# Designing a minibinder against a Streptomyces TetR family regulator

The target is a TetR family transcriptional regulator C-terminal domain-containing protein from Streptomyces.

Target sequence: MDSFAALHQWADSYIASQDMLRGGCTFGSLAAEVVKAEPSHRDAVADGFERWQALFRRGLSKMRERGELRPEADPAALAHLLTAAFQGGALLDQAAEDSTPLRDALYGALAYIESLAVEG

Starting binder: MTEEERQAWIKRETKRIFAKMKVVQEKMDKVIAEEGVPNATDKLLALIQQMFELPMAIVKVHLEN

Computed backbone of the complex, before any changes:
Amino acid sequence: MDSFAALHQWADSYIASQDMLRGGCTFGSLAAEVVKAEPSHRDAVADGFERWQALFRRGLSKMRERGELRPEADPAALAHLLTAAFQGGALLDQAAEDSTPLRDALYGALAYIESLAVEG
Amino acid sequence: MTEEERQAWIKRETKRIFAKMKVVQEKMDKVIAEEGVPNATDKLLALIQQMFELPMAIVKVHLEN
């Protein structure tokens, strides 16, 4: 399976899981509440988000190294986009009790990443 | 490993990890209901740290295998 198909499969797995997870708190919004209540926990929370973004950045960098993304693609910016689409989409999904916002956010981000694919 | 075996492994691991995420989420919900966020920030941080590893594991299952 190519790297773009793997990204879509990853996104689809989260979209499919939202019925199970929607009934409880989202860990991203809970993390924000914890930091507000106890500011000394900020660094630990920030480290967790940074490690998560770094995982996407690493995968996208490998895609560029393999020639799947154009040389001008910016893995750090794309990782920010994916992370924001995921967190924002999950929040909207929970608020609407519907997976359409998450799907739209993730697919929009993936469409942009695919626009940076090497022409084949 | 065949593509069929790889896809079966991805499906199995994804399901397993999402089940773990639900368990951690339920623990978070219980602590919030019983103690409230301001009174339980150390307990909730520990659970948040456990939770960070699970979405990362999902990414690894799909993108690194």

All complexes here are computer models, and the binding outcomes drawn from them are predictions rather than measurements.

## Contacts along both binder helices

The first variant combines Q25H and H62N, and predicted binding is sharply reduced. In binder helix 1, Q25 hydrogen bonds to the target backbone at L21 and C25 and lies against L21 and G24; histidine keeps only the L21 bond. In helix 2, N62 still touches target W10 and now hydrogen bonds to Q9. The stiffer histidine may follow the target backbone less well than glutamine, but either change could be responsible. The starting design remains the baseline.

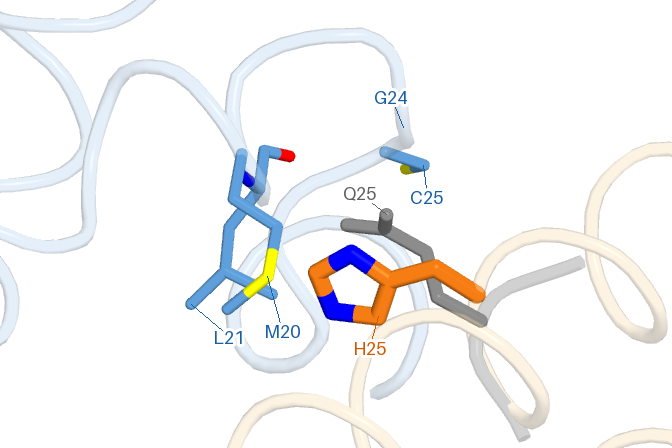
Q25H near target M20, L21, G24 and C25, with the old side chain in gray, the new one in orange and target residues in blue. Throughout, dashed lines are the polar contacts of just the one model drawn; the text counts only contacts that most of the models share.

With D42Y, predicted binding is reduced. The helix 2 aspartate hydrogen bonds to target H41, whereas tyrosine simply rests against it. Binder T41 picks up a bond to that histidine, apparently without making up the difference. A small polar partner seems to suit this spot better than a bulky ring.

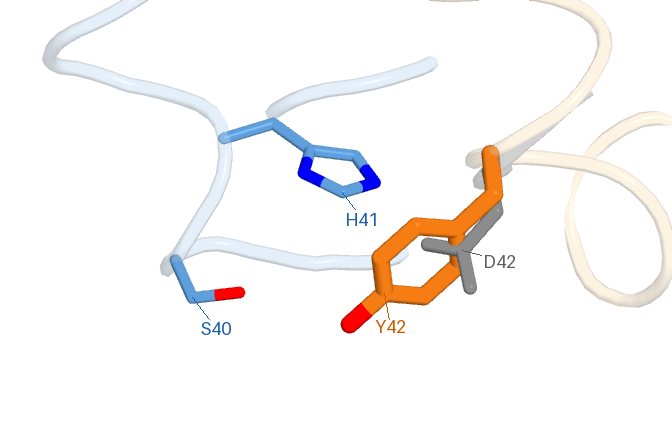
D42Y beside target S40 and H41.

Pairing F52L with I58V improves predicted binding. Both changes shrink hydrophobic side chains on helix 2. Leucine keeps the phenylalanine's contacts with target F27 and G48 but gives up F49, while valine touches target Y14 just as isoleucine does. Binder K22 and Q25 also lose backbone hydrogen bonds to the target, so the contacts offer no clear explanation, and neither change can take sole credit. This variant becomes the baseline.

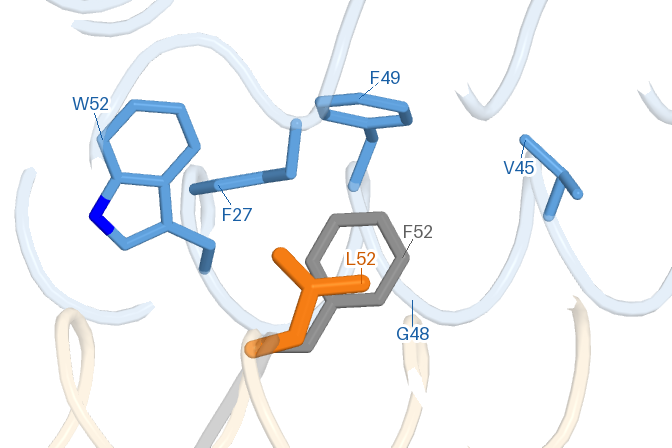
F52L among target F27, V45, G48, F49 and W52.

V37A greatly reduces predicted binding. At the start of binder helix 2, valine sits against target E33 and V34, while alanine only grazes L30 and E33. The likely cost is the loss of a branched side chain covering the nonpolar surface of V34.

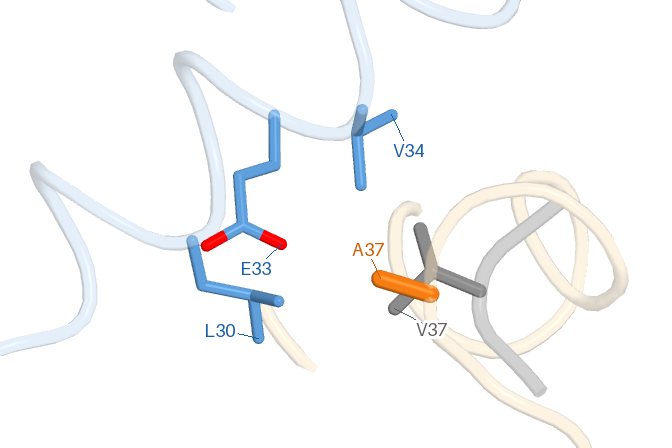
V37A next to target L30, E33 and V34.

For K22D with E64T, predicted binding is also much reduced. Binder position 22, in helix 1, only brushes target M20 with either side chain. In the binder's terminal loop, E64 forms a salt bridge with target R58, and threonine has no lasting contact. That lost charge pair is the visible suspect, though the charge reversal at 22 may matter too.

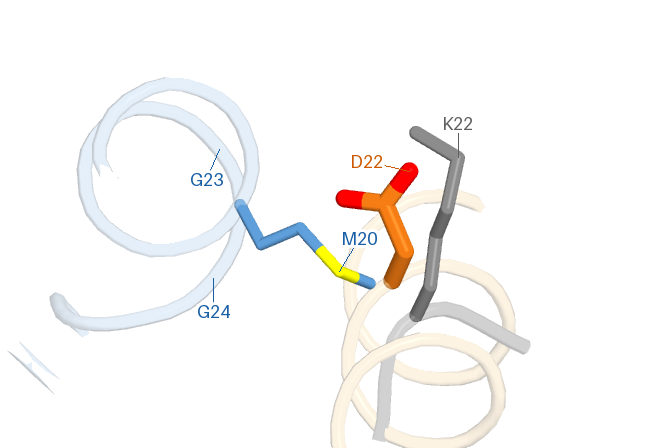
K22D near target M20, G23 and G24.

L45K reduces predicted binding by a wide margin. The helix 2 leucine lies across target H41 and A44; lysine keeps only H41. Further along, binder M51 and P55 lose target F27, and V58 loses Y14. Binder K22 gains contacts, but replacing a compact hydrophobe with a flexible, charged side chain appears to unsettle the helix.

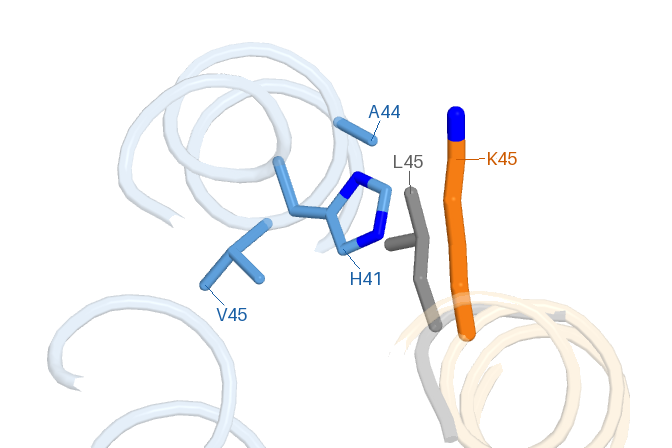
L45K facing target H41, A44 and V45.

The next variant carries I10T and H62L, and predicted binding is heavily reduced. Binder I10 in helix 1 just reaches target Q9, and threonine makes no stable contact. L62 touches target Q9 and W10 as histidine does, while binder Q7 loses its hydrogen bond to Q9. These modest shifts hardly explain so large a drop. Both replacements of H62 fare badly, but neither is tested alone.

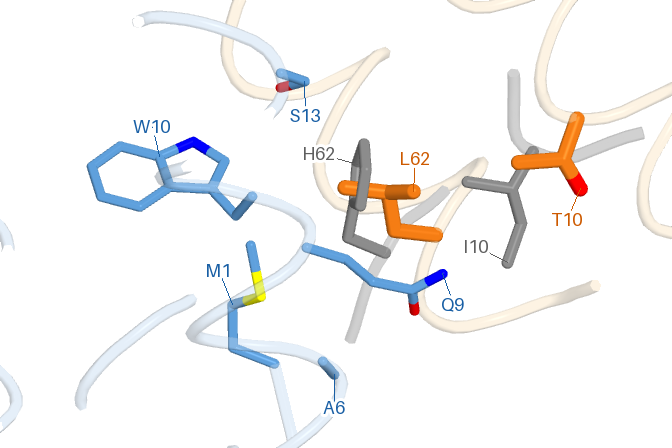
H62L and I10T with target M1, A6, Q9, W10 and S13.

## The target surface around F27, L30 and V34

Predicted binding is reduced when I32G accompanies V37L. Glycine removes the helix 1 side chain that covers target L30, and it generally makes helices less stable. L37 retains target E33 but misses V34, which binder T41 also loses. Both changes uncover nonpolar surface, and the result at 37 suggests that shape matters as well as size.

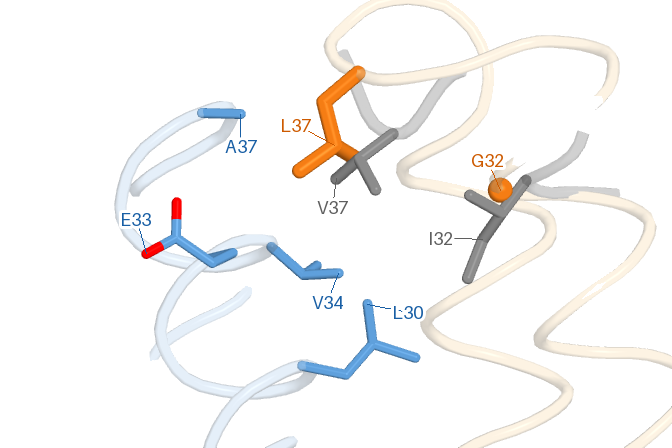
V37L and I32G near target L30, E33, V34 and A37.

Even the conservative I48L leaves predicted binding reduced. In the middle of helix 2, isoleucine nestles against target L30, A31 and V34. Leucine keeps these and adds F27, while binder P55 loses F27. The contacts give no simple reason, though the different branching may shift how the helix sits.

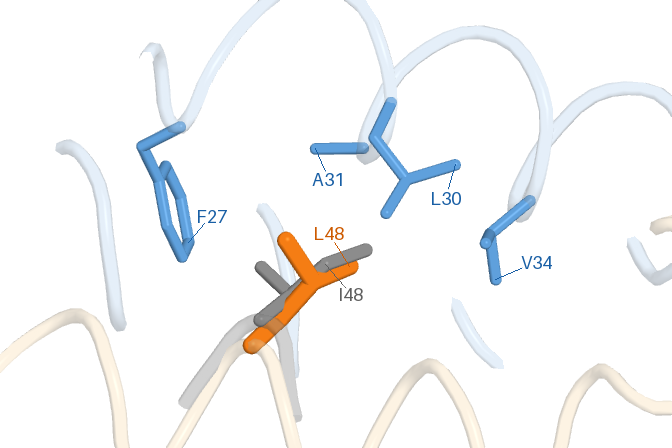
I48L against target F27, L30, A31 and V34.

Trimming the leucine one turn earlier, L44A, greatly reduces predicted binding. Binder L44 covers target L30 and V34, and alanine has no consistent contact. Its neighbors suffer too: binder T41 loses target E38, L45 loses A44, and I48 loses L30. This leucine probably helps seat the whole hydrophobic cluster.

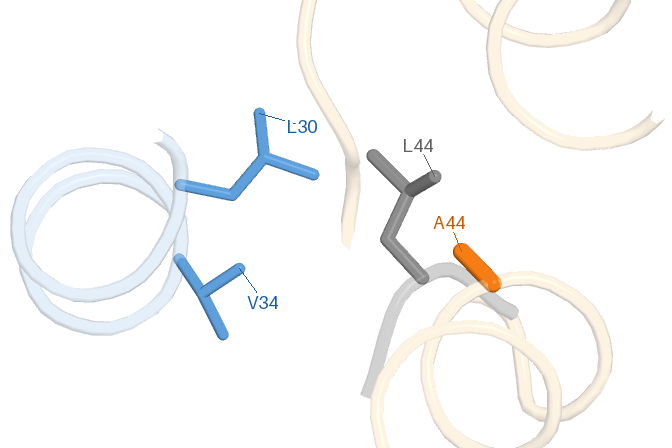
L44A opposite target L30 and V34.

M51E together with E64M gives strongly reduced predicted binding. Binder M51 in helix 2 leans on target F27; glutamate stays there and adds a hydrogen bond to the F27 backbone. M64 touches target L55 and R58 but cannot form the salt bridge. Putting a charge beside an aromatic ring and removing one beside an arginine could each be costly.

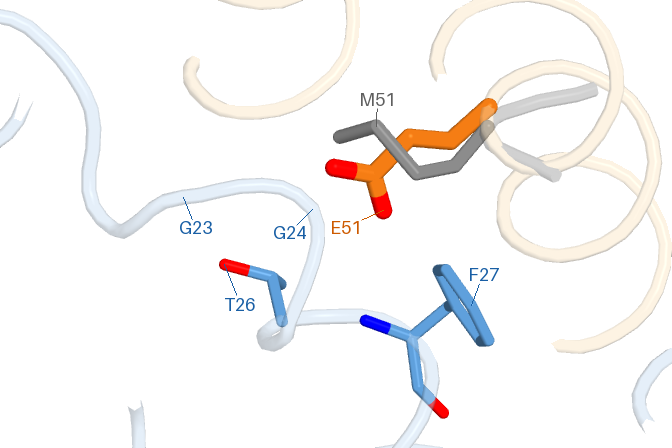
M51E near target G23, G24, T26 and F27.

With V37T and L52F, predicted binding is again reduced steeply. Threonine resembles valine in shape, yet its contacts with target E33 and V34 do not hold, and binder T41 loses V34 and E38. The restored F52 keeps target F27 and G48, adds F49 and W52, and makes a backbone hydrogen bond to W52. The changes cannot be separated, but every replacement of binder V37 loses target V34, which suggests that contact matters.

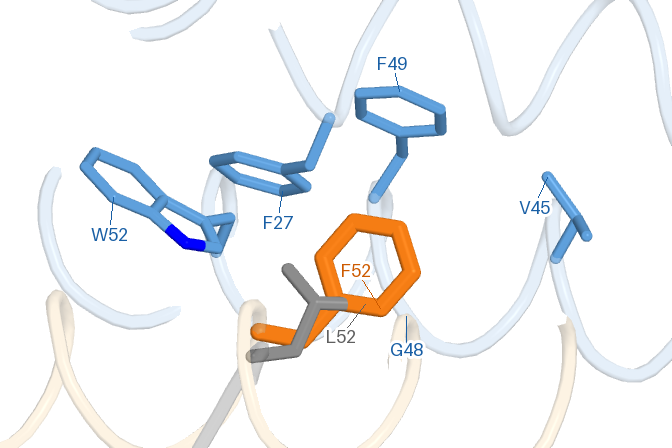
L52F among target F27, V45, G48, F49 and W52.

## The target helix bearing H41, A44 and G48

Combining R6E and L45E reduces predicted binding severely. Binder R6 in helix 1 has only a glancing contact with target M1, which glutamate drops. E45 behaves like the earlier lysine, keeping target H41 and losing A44, and binder V58 again leaves Y14. R6E may contribute, but poor results with either charge suggest that position 45 needs a hydrophobe.

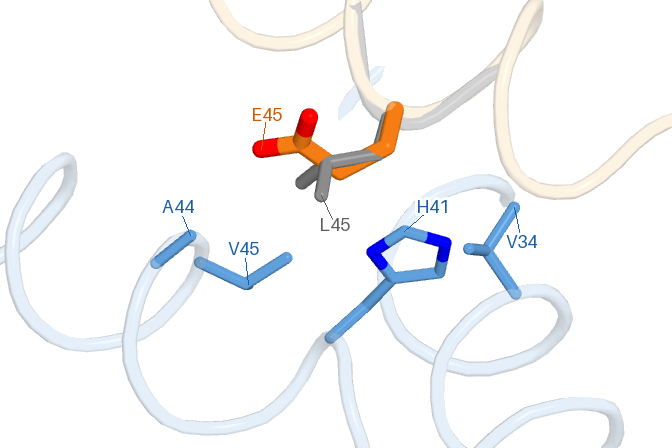
L45E with target V34, H41, A44 and V45.

E3D plus Q49L leaves predicted binding essentially unchanged. Near the binder's N-terminus, E3 skims target M1 and aspartate falls short. In helix 2, Q49 is only lightly in contact with target A44, and leucine just as lightly with A44 and G48. Both positions look peripheral, and the changes are not carried forward.

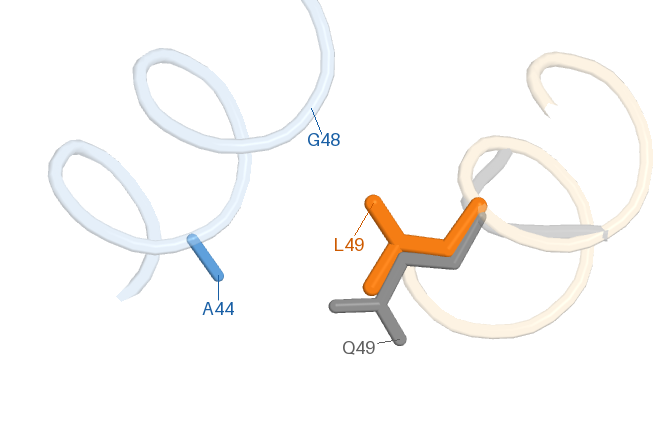
Q49L beside target A44 and G48.

## The aromatic region around target W10, Y14 and W52

When F18T is paired with P55S, predicted binding is reduced. Binder F18 in helix 1 spreads over target S13, Y14, S17 and L21, whereas threonine reaches only S17. In helix 2, serine trades proline's packing against target F27 and W52 for a hydrogen bond to W52. Both changes give up nonpolar contact, which the new polar bond may not repay.

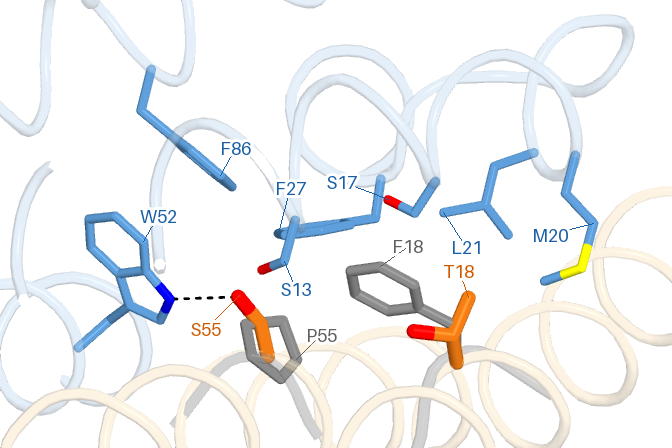
F18T and P55S with target S13, S17, M20, L21, F27, W52 and F86.

V59I reduces predicted binding. Late in helix 2, valine fits against target L55 and F56, and isoleucine extends to W10 and W52 as well. The extra contacts do not account for the loss, although the added bulk may crowd a space that valine already fills.

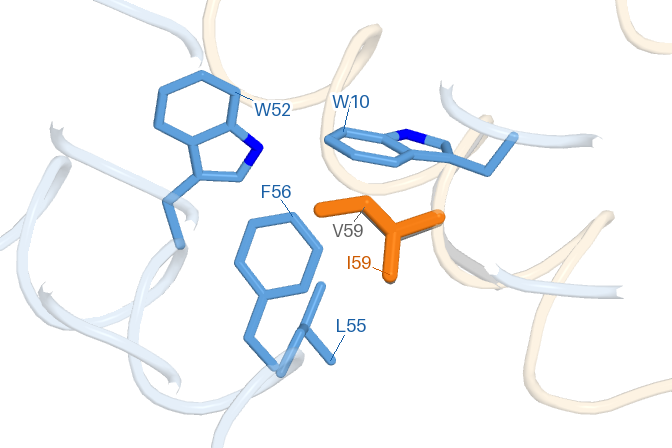
V59I surrounded by target W10, W52, L55 and F56.

For V58R with K60I, predicted binding is far reduced. The binder's new arginine finds no stable partner, giving up valine's contact with target Y14. I60 keeps lysine's contact with target L55 and adds F56. Binder P55 meanwhile loses both target F27 and W52. A long, charged residue plausibly fits poorly beside Y14, but K60I could share the blame.

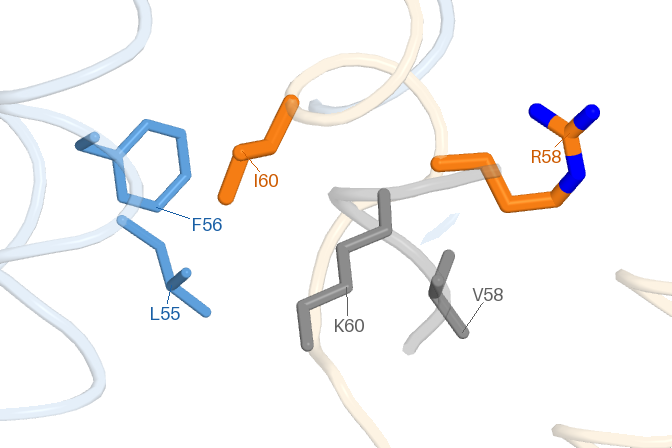
K60I and V58R with target L55 and F56, the old binder overlaid on the new pose.

P55H improves predicted binding. The helix 2 proline touches target F27 and W52. Histidine keeps both, reaches Y14 and F86, and hydrogen bonds to Y14. Binder M28 also gains target F27, and binder L52 gains W52. The ring likely fills this aromatic pocket while offering the tyrosine a polar partner, something the small serine does not do. Removing a mid-helix proline may help as well. This change joins the baseline.

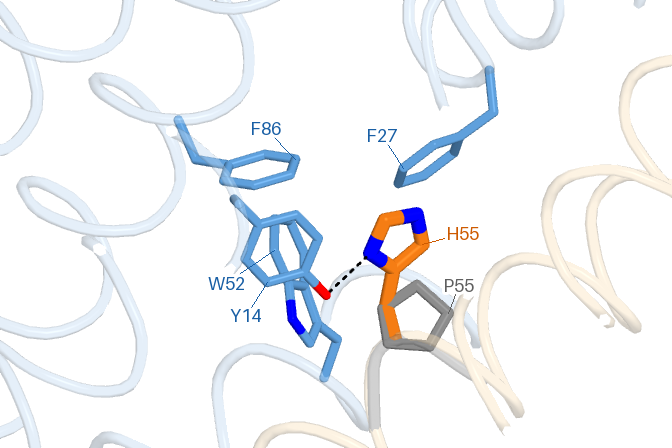
P55H among target Y14, F27, W52 and F86.

## The complex as a whole

The best design carries F52L, I58V and P55H. Its predicted binding is greatly improved over the start, and its interface is modeled with confidence.

Final binder: MTEEERQAWIKRETKRIFAKMKVVQEKMDKVIAEEGVPNATDKLLALIQQMLELHMAVVKVHLEN

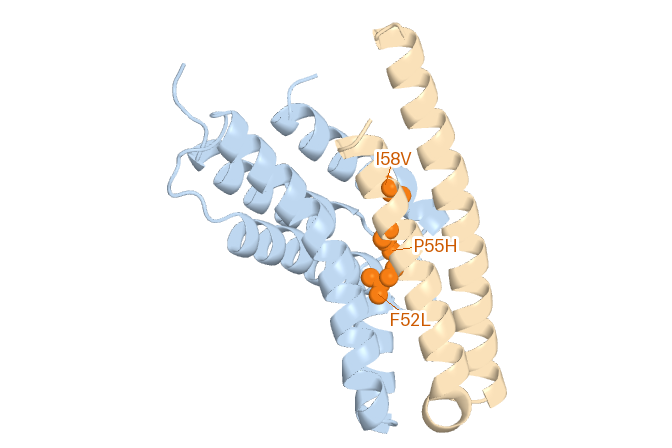
The final complex, with the target in pale blue, the binder in pale orange and side chains that differ from the start as orange spheres.

## What this target wants from a binder

The predictions favor a closely fitted hydrophobic face on binder helix 2. Single changes support V37, L44 and I48 against the target's L30 to V34 stretch, L45 over target H41 and A44, and V59 against target L55 and F56. At binder position 55 they favor histidine, a ring that can both pack and hydrogen bond among target Y14, F27, W52 and F86. Binder L52 and V58 are favored as a pair, and D42 is preferred to tyrosine beside target H41.

Evidence from paired changes is less certain. It favors keeping binder F18, I32 and M51 for nonpolar contact, Q25 for the target backbone, H62 beside target W10, and E64 opposite target R58. Binder positions 3 and 49 appear more tolerant.

The models argue against shrinking binder V37 or L44, putting a charge at 45, and probably putting one at 51 or 58. They also caution against judging a change by the contacts it adds: I48L and V59I both touch more of the target, yet both reduce predicted binding.